A tryptophan on one helix of the target, an Apea-like HEPN domain-containing protein from Acinetobacter, sat amid a largely hydrophobic site rimmed with charged residues. A 72-residue minibinder was modelled with two helices lying across it. All structures and binding changes here came from a structure prediction model's assessment of each variant, not from measurements.

Target sequence: MSNFSIDESVQLIKNSYTQELFKEVHSSYVIGNYRSAVVMLWSVVVTDLLLKLKDLDSIYNDEIAKKILKKIEKQLDVNKTSSTWEYELVEDFFKEFNFFGAPELEQFRHLQKMRHVCAHPVINEENLLYKPTKAKVYSLIEISMQSVFLRDALISSKAIDHVLKELNRIRSIINGKKERQLYFKNKLLPLMSDNVLKKFIEKLWIFVFVKTDDILQLNLDINLHILSFLAAEKKSNIYRFFKK

Starting binder: SKEEAKEYLKAEKKILNYYLELAAKELKEVLENSKEEDIKKEIKEIAKDAKAFLEFMKLFSEYILKKIKEKQ

Modelled complex:
């Protein structure tokens, strides 16, 4: 059985704007306003993904995030009431950032369809506005929380290039082994889920050290300092990742 | 392929040699620049880090060679 608790999870939402918006979803869900909960939940998912996209652009200088933001801006310039960009944003997080898997993408497709029938009359329906069951809304809240609201923006495999660029940037600024390791531990490592960390180690080892990319070869010292740190500090994770 | 595995092992040897050079440099700096009371502790940390790196190397080498074999 799932150990998911909405009440406990709300407090773990670190983005305060997202937490505020989600409290409206939670309030509607608790009093049985399931249509309202679903409609607002979709809006909170899209809004949180947009905030994450802006962080990828502004904090991490992610070129794909920048292109997606420009695409959205163009669509809204043409038609301010268009909502096609909303689902496209969800798809982009799946396709470009691997932010969640195909099962989760299907749940968000379902959430979007549910939002539509909750908010727009269906001529052939007795009630005209669909009312979801309590269990359905709970399930959609769970997926949204675990896949989006509780996750950091830099958990995709594409964030690895940002970390490698940051190591290159600090290479000439921080020269000591211990200082480089401390910077990585405090500033970059917290941005990585286990999946991202595994892929980062693979890339750092095989493609970074063997490739002829001029930036990667210049970074050999700092990259080895970081691998040495990970070998010592993430030993159990590394064993779990690569023992197979 | 056999050629991929051979090139990986060559690269691994190069990386290990370079790591050992960095560790030796760090050891030299500790011996020349650290306070006498800190030398034993810092040497122990260098040895601990080297052991962890060698264990990682062994594990990762097995992982990569297995993946190269599976691509066959």
């Amino acid at each position: 059985m799932s150990n998911f608790s909405i009440d406990e999870s709300v407090q773990l939402i670190k983005n305060s704007y997202t937490q505020e918006l989600f409290k409206e979803v939670h309030s509607s869900y608790v009093i049985g306003n399931y249509r309202s909960a679903v409609v607002m939940l979709w809006s909170v998912v899209v809004t949180d993904l947009l905030l994450k996209l802006k962080d990828l652009d502004s904090i991490y200088n992610d070129e794909i995030a920048k292109k997606i933001l420009k695409k959205i801006e163009k669509q809204l310039d043409v038609n301010k009431t268009s909502s096609t960009w909303e689902y496209e944003l969800v798809e982009d997080f799946f396709k470009e950032f691997n932010f969640f898997g195909a099962p989760e993408l299907e749940q968000f497709r379902h959430l979007q369809k549910m939002r539509h029938v909750c908010a727009h009359p269906v001529i052939n329906e007795e009630n005209l506005l669909y009312k979801p069951t309590k269990a359905k809304v709970y399930s959609l809240i769970e997926i949204s929380m675990q896949s989006v609201f509780l996750r950091d923006a830099l958990i995709s495999s594409k964030a690895i290039d940002h970390v490698l660029k940051e190591l290159n940037r600090i290479r000439s600024i921080i020269n000591g082994k211990k200082e480089r390791q401390l910077y990585f531990k405090n500033k970059l490592l917290p941005l990585m889920s286990d999946n991202v960390l595994k892929k980062f180690i693979e890339k750092l080892w095989i493609f970074v050290f063997v490739k002829t990319d001029d930036i990667l070869q210049l970074n050999l010292d700092i990259n080895l300092h970081i691998l040495s740190f990970l070998a010592a500090e993430k030993k159990s994770n590394i064993y779990r990742f690569f023992k197979k | 392929s056999k050629e991929e595995a051979k090139e990986y092992l060559k690269a691994e040897k190069k990386i290990l040699n370079y790591y050992l050079e960095l560790a030796a440099k760090e050891l030299k700096e500790v011996l020349e620049n650290s306070k006498e009371e800190d030398i034993k502790k810092e040497i122990k940390e260098i040895a601990k880090d080297a052991k962890a790196f060698l264990e990682f190397m062994k594990l990762f080498s097995e992982y990569i060679l297995k993946k190269i074999k599976e691509k066959q």

Each round mutated the baseline, meaning the best binder so far.

## Round 1: A11S and L59V

A11, on binder helix 1, grazed target V210, while L59, on helix 2, lay against target I238, Y239, F242 and K243. The predicted interface after both mutations was more stable, and this became the baseline. S11 met target F209, and V59 kept the leucine's partners except I238. Neither mutation could be credited separately.

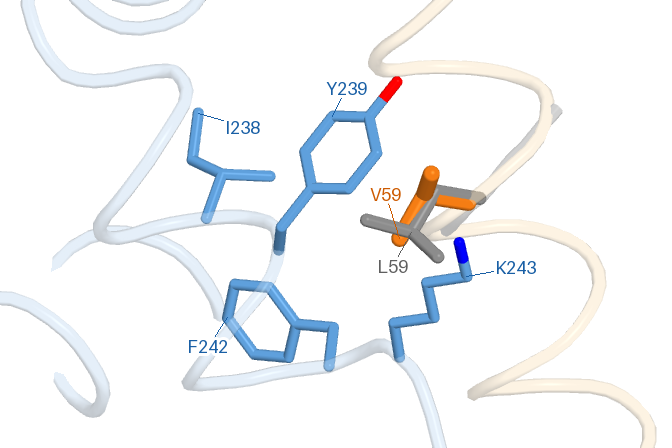
L59V beside target I238, Y239, F242 and K243, with the old side chain gray, the new one orange and target residues blue. Dashes in these pictures mark polar contacts in a single prediction; the text goes by what most predictions agree on, which may be fewer bonds.

## Round 2: E45Q and E55R

On helix 2, E45 and E55 formed salt bridges with target K178 and K235, respectively. The mutations were predicted to leave the binder holding far less tightly. No reliable pose emerged. Losing both bridges and putting arginine near a lysine may have spoiled the charge match.

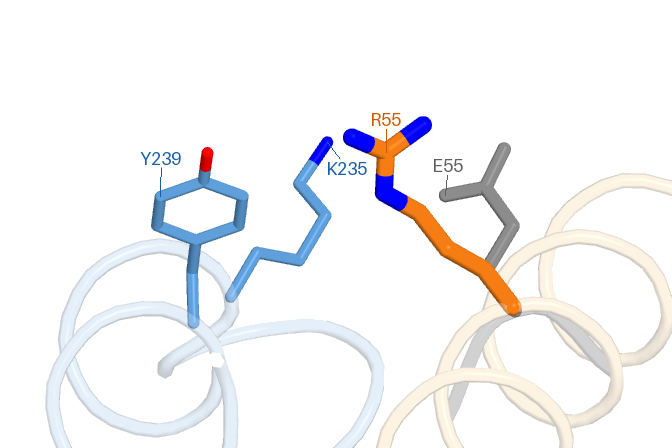
E55R with target K235 and Y239.

## Round 3: L22W

L22, on helix 1, rested against target D221 and L224. In the model, the binder bearing L22W stuck worse than the baseline. W22 reached target K177, L224, H225 and S228, but binder A52 lost target A231, suggesting that the bulky ring disturbed the neighbouring helix.

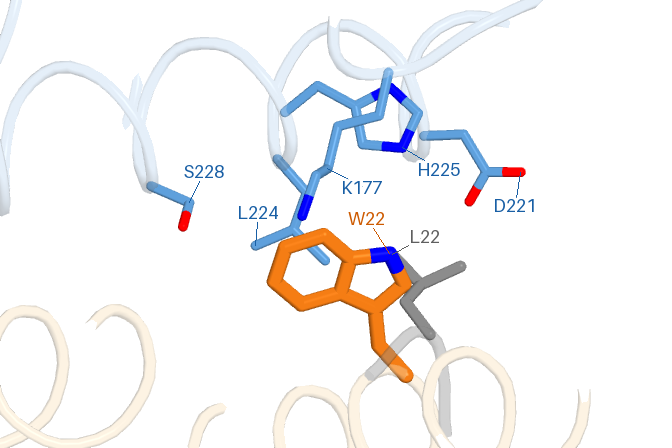
L22W among target K177, D221, L224, H225 and S228.

## Round 4: A23Q

A23, on helix 1, had no lasting contact with the target. For the A23Q variant, the computed strength of binding stayed about the same, and the baseline stood. Q23 found no partner either, which probably explained the tolerance, although some contacts shifted elsewhere.

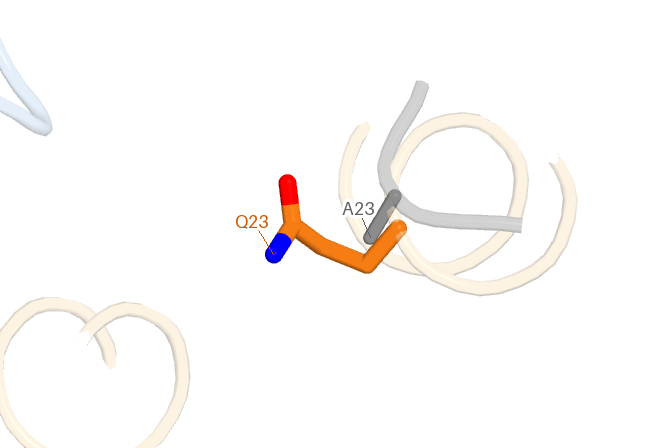
A23Q, with no target residue near enough to draw.

## Round 5: S11M

Binder S11 leaned on target F209. Carrying S11M, the binder roughly matched the baseline in predicted binding, so serine stayed. M11 covered both F209 and V210 of the target, but the added hydrophobic contact apparently brought no net benefit.

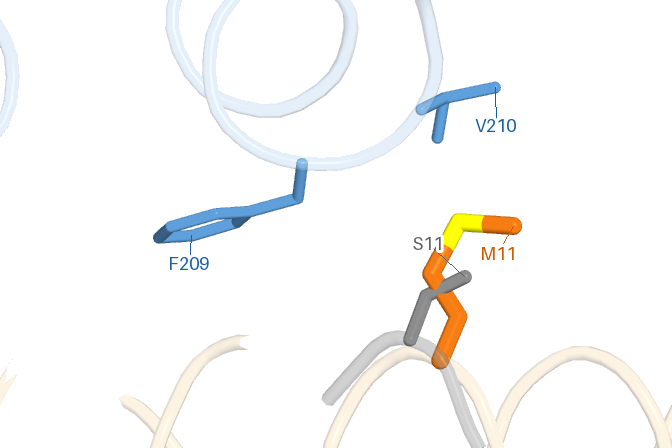
S11M beside target F209 and V210.

## Round 6: S11N and F56Y

S11 touched target F209, and F56, on helix 2, nestled among target I201, W205, L227, A231 and I238. Incorporating both mutations sharply reduced predicted affinity. N11 only brushed target F209 and V210, while binder Y8 and L22 lost their packing against target W205 and L224, respectively. Y56 kept its neighbours. Burying its hydroxyl among them may have been costly, though the asparagine could share the blame.

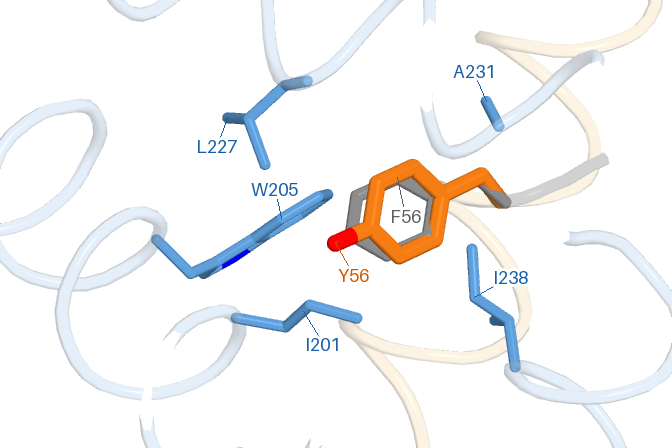
F56Y among target I201, W205, L227, A231 and I238.

## Round 7: K66F

K66, late in helix 2, hydrogen-bonded to the backbone of target K244. The modelled interface after K66F was less stable. F66 merely skimmed K244 and could not donate that bond, a loss that seemingly outweighed new contacts from binder S11 and M57 to target F209.

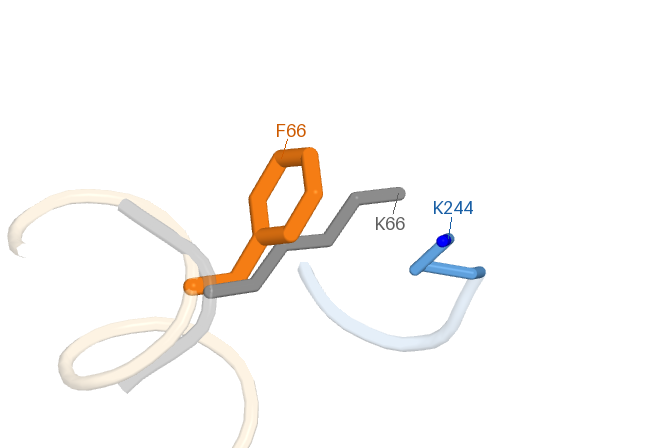
K66F next to target K244.

## Round 8: F53Y

F53, on helix 2, sat against target L224 and S228. By prediction, F53Y left the binder gripping far less tightly. Y53 retained L224 but lost S228. Since only a hydroxyl was added, this spot may have lacked the room or the hydrogen-bond partner for it.

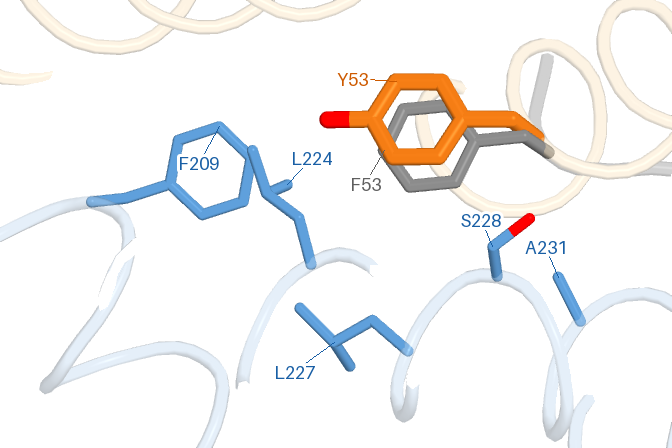
F53Y with target F209, L224, L227, S228 and A231.

## Round 9: I15W and E55L

I15, on helix 1, contacted target W205 and V208, and E55 paired with target K235. The binder bearing both mutations was expected to stick far worse than the baseline. It could not be placed with confidence. Crowding by the tryptophan, loss of the salt bridge, or both could have been responsible.

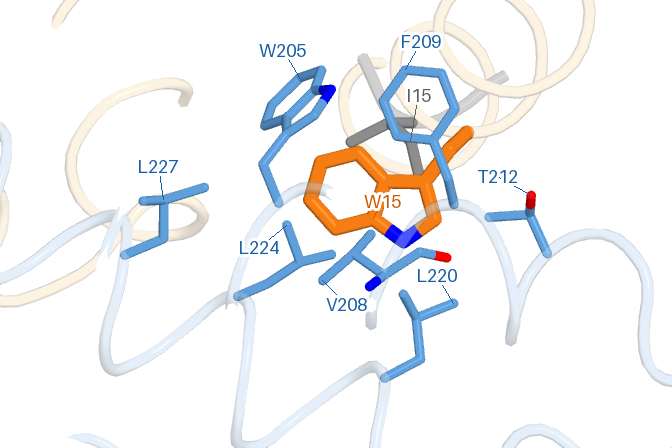
I15W laid onto the earlier design's pose, among target W205, V208, F209, L220 and L224.

## Round 10: L27V and F56M

L27, on helix 1, made no persistent target contact, whereas F56 occupied the pocket of target I201, W205, L227, A231 and I238. For this variant, the predicted strength of binding grew, and it became the baseline.

V27 stayed clear of the target, and M56 touched only W205, A231 and I238. Binder S11 gained a hydrogen bond to the backbone of target F209, binder Y18 gained one to target D221, and binder E12 settled against F209. Binder Y8 and L22 gave up some packing. Flexible methionine may have let the helices seat better, but its effect was not separated from that of L27V.

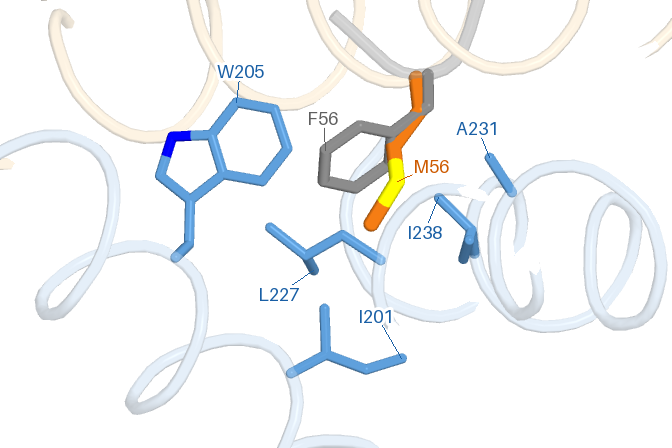
F56M among target I201, W205, L227, A231 and I238.

## Round 11: F53P and V59K

F53 lay on target L224 and S228, and V59 on target Y239, F242 and K243. Carrying both mutations, the binder fell far short of the baseline in computed binding. No dependable pose was found. Proline may have broken helix 2, and lysine would have brought positive charge close to target K243.

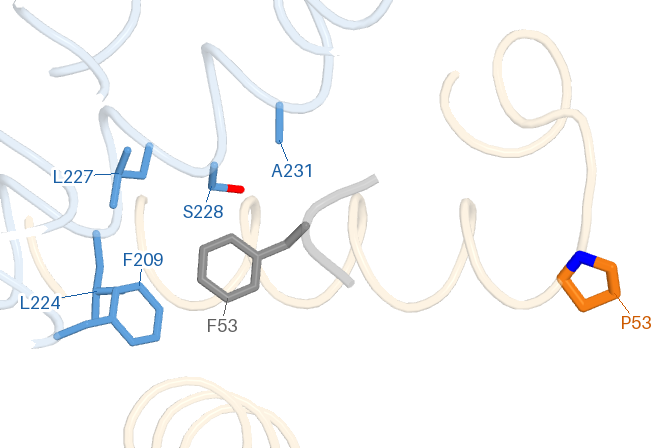
F53P laid onto the earlier design's pose, with target F209, L224, L227, S228 and A231.

## Round 12: F60M

F60, on helix 2, pressed against target I201, E202, W205 and F242. Incorporating F60M boosted predicted affinity, and the mutation joined the baseline. M60 kept the hydrophobic partners and dropped E202, while binder Y8 gained target F209 and binder I64 gained target W205. A pliable, nonpolar side chain likely fitted around the tryptophan better than a rigid ring.

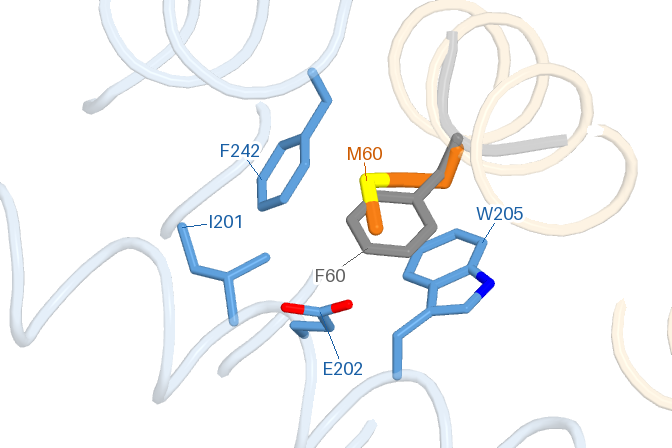
F60M with target I201, E202, W205 and F242.

## Round 13: D49E and M60K

D49, on helix 2, had only glancing contact with target K177, K178, S228 and A232, while M60 sat among target I201, W205 and F242. The predicted interface after these mutations was far less stable. The pose was uncertain. A charge in the hydrophobic cluster seemed a likelier cause than the conservative D49E, though neither was tested alone.

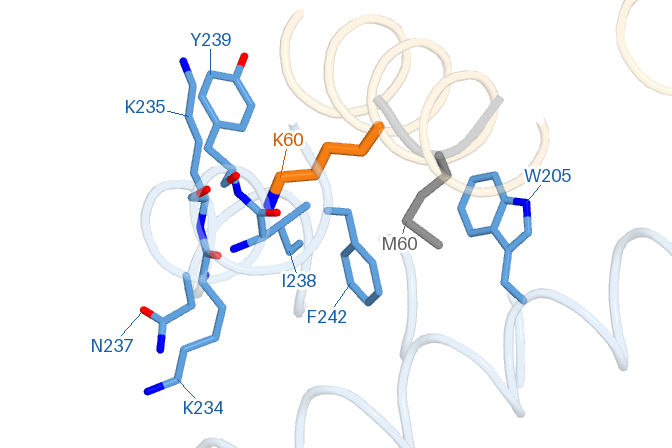
M60K laid onto the earlier design's pose, near target W205, K235, I238, Y239 and F242.

## Round 14: E26D and M57Q

E26, on helix 1, formed a salt bridge with target K177, and M57, on helix 2, touched target W205 and F209. In the model, the mutations left the binder holding about as tightly, and they were not kept. D26 preserved the bridge, and Q57 retained W205. Binder F53 picked up target F209, perhaps making up for the methionine.

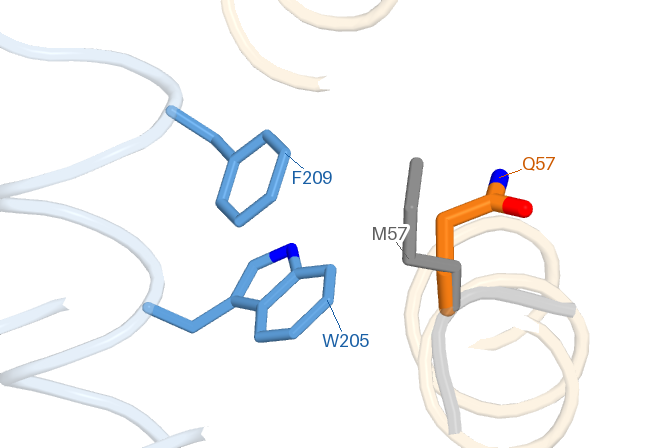
M57Q beside target W205 and F209.

## Round 15: E12G and K67E

E12, on helix 1, rested on target F209, and K67, on helix 2, just reached target E202. The binder bearing both mutations was predicted to stick worse than the baseline. G12 hardly met F209, binder Y8 lost it too, and E67 had no regular partner. Glycine may have loosened helix 1, and the new glutamate may have repelled E202.

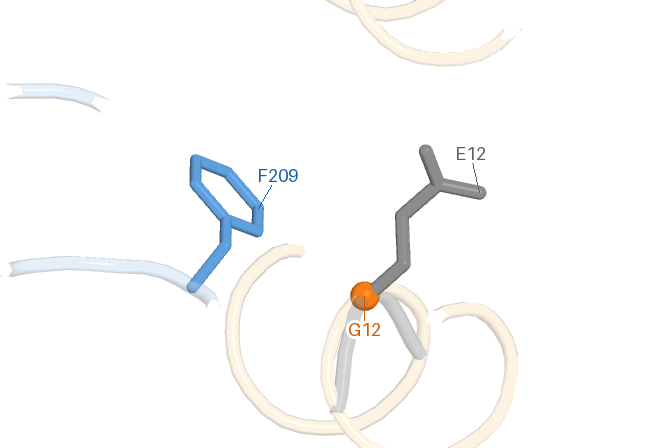
E12G next to target F209.

## Round 16: E55Q and Y63F

E55 paired with target K235. Y63, also on helix 2, lay against target E202 and F242 and hydrogen-bonded to E202. For this variant, the computed strength of binding persisted, and the baseline was unchanged. Q55 hydrogen-bonded to K235 and F63 kept the ring contacts, suggesting that neither the charge nor the hydroxyl was essential.

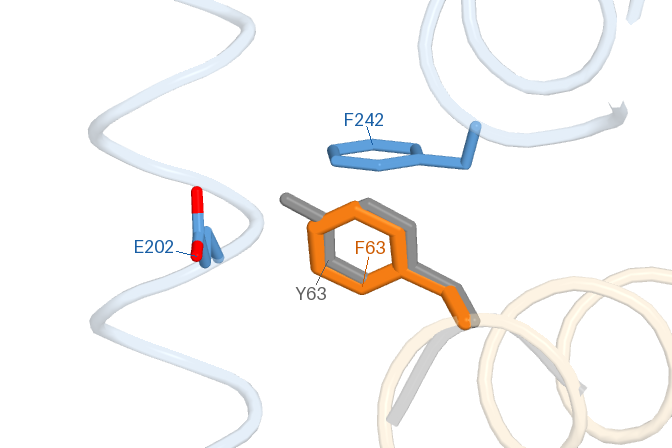
Y63F with target E202 and F242.

## Round 17: K67H

Binder K67 made only faint contact with target E202. Carrying K67H, the binder about equalled the baseline in predicted binding, so lysine stayed. H67 had no lasting target contact, and there had probably been little to lose.

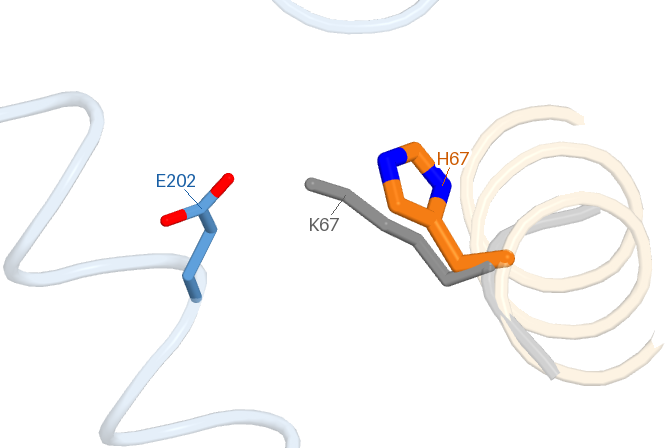
K67H near target E202.

## The best design

The design from round 12, carrying A11S, L27V, F56M, V59 from L59V, and F60M, was the best overall. It was predicted to bind far better than the starting binder, with a confidently modelled interface.

Its sequence: SKEEAKEYLKSEKKILNYYLELAAKEVKEVLENSKEEDIKKEIKEIAKDAKAFLEMMKVMSEYILKKIKEKQ

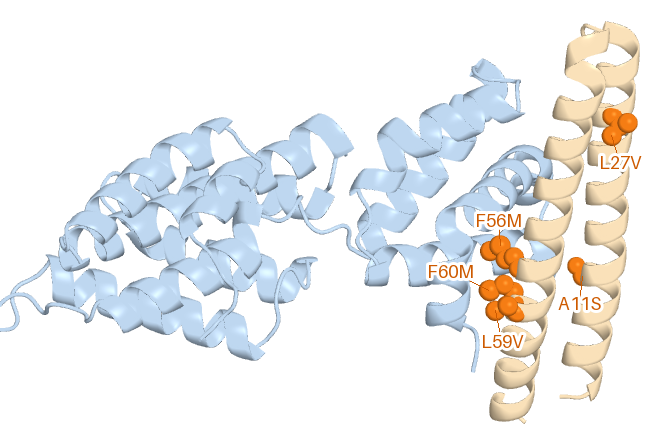
The whole final complex, with the target pale blue, the binder pale orange and side chains that differ from the start as orange spheres.

## What the target wanted

The predictions favored a nonpolar face on binder helix 2 around target W205: methionine at 60, methionine at 56 and valine at 59, although only the first was tested alone. Beside target L224 and S228, position 53 strongly preferred phenylalanine to tyrosine. On helix 1, Y8, S11, E12 and I15 gathered around target F209, and Y18 hydrogen-bonded to target D221.

At the rim, the favored designs offered an acid at 26 to target K177, glutamate or glutamine at 55 to target K235, and an aromatic ring at 63 to target E202 and F242, and they kept lysine at 66. Positions 23 and 57 tolerated glutamine, and 67 tolerated histidine.

The predictions argued against a hydroxyl at 53, tryptophan at 22 and phenylalanine at 66. Paired mutations also cast doubt on tyrosine at 56, positive charge at 55, 59 or 60, tryptophan at 15, and proline or glycine within the contacting helices.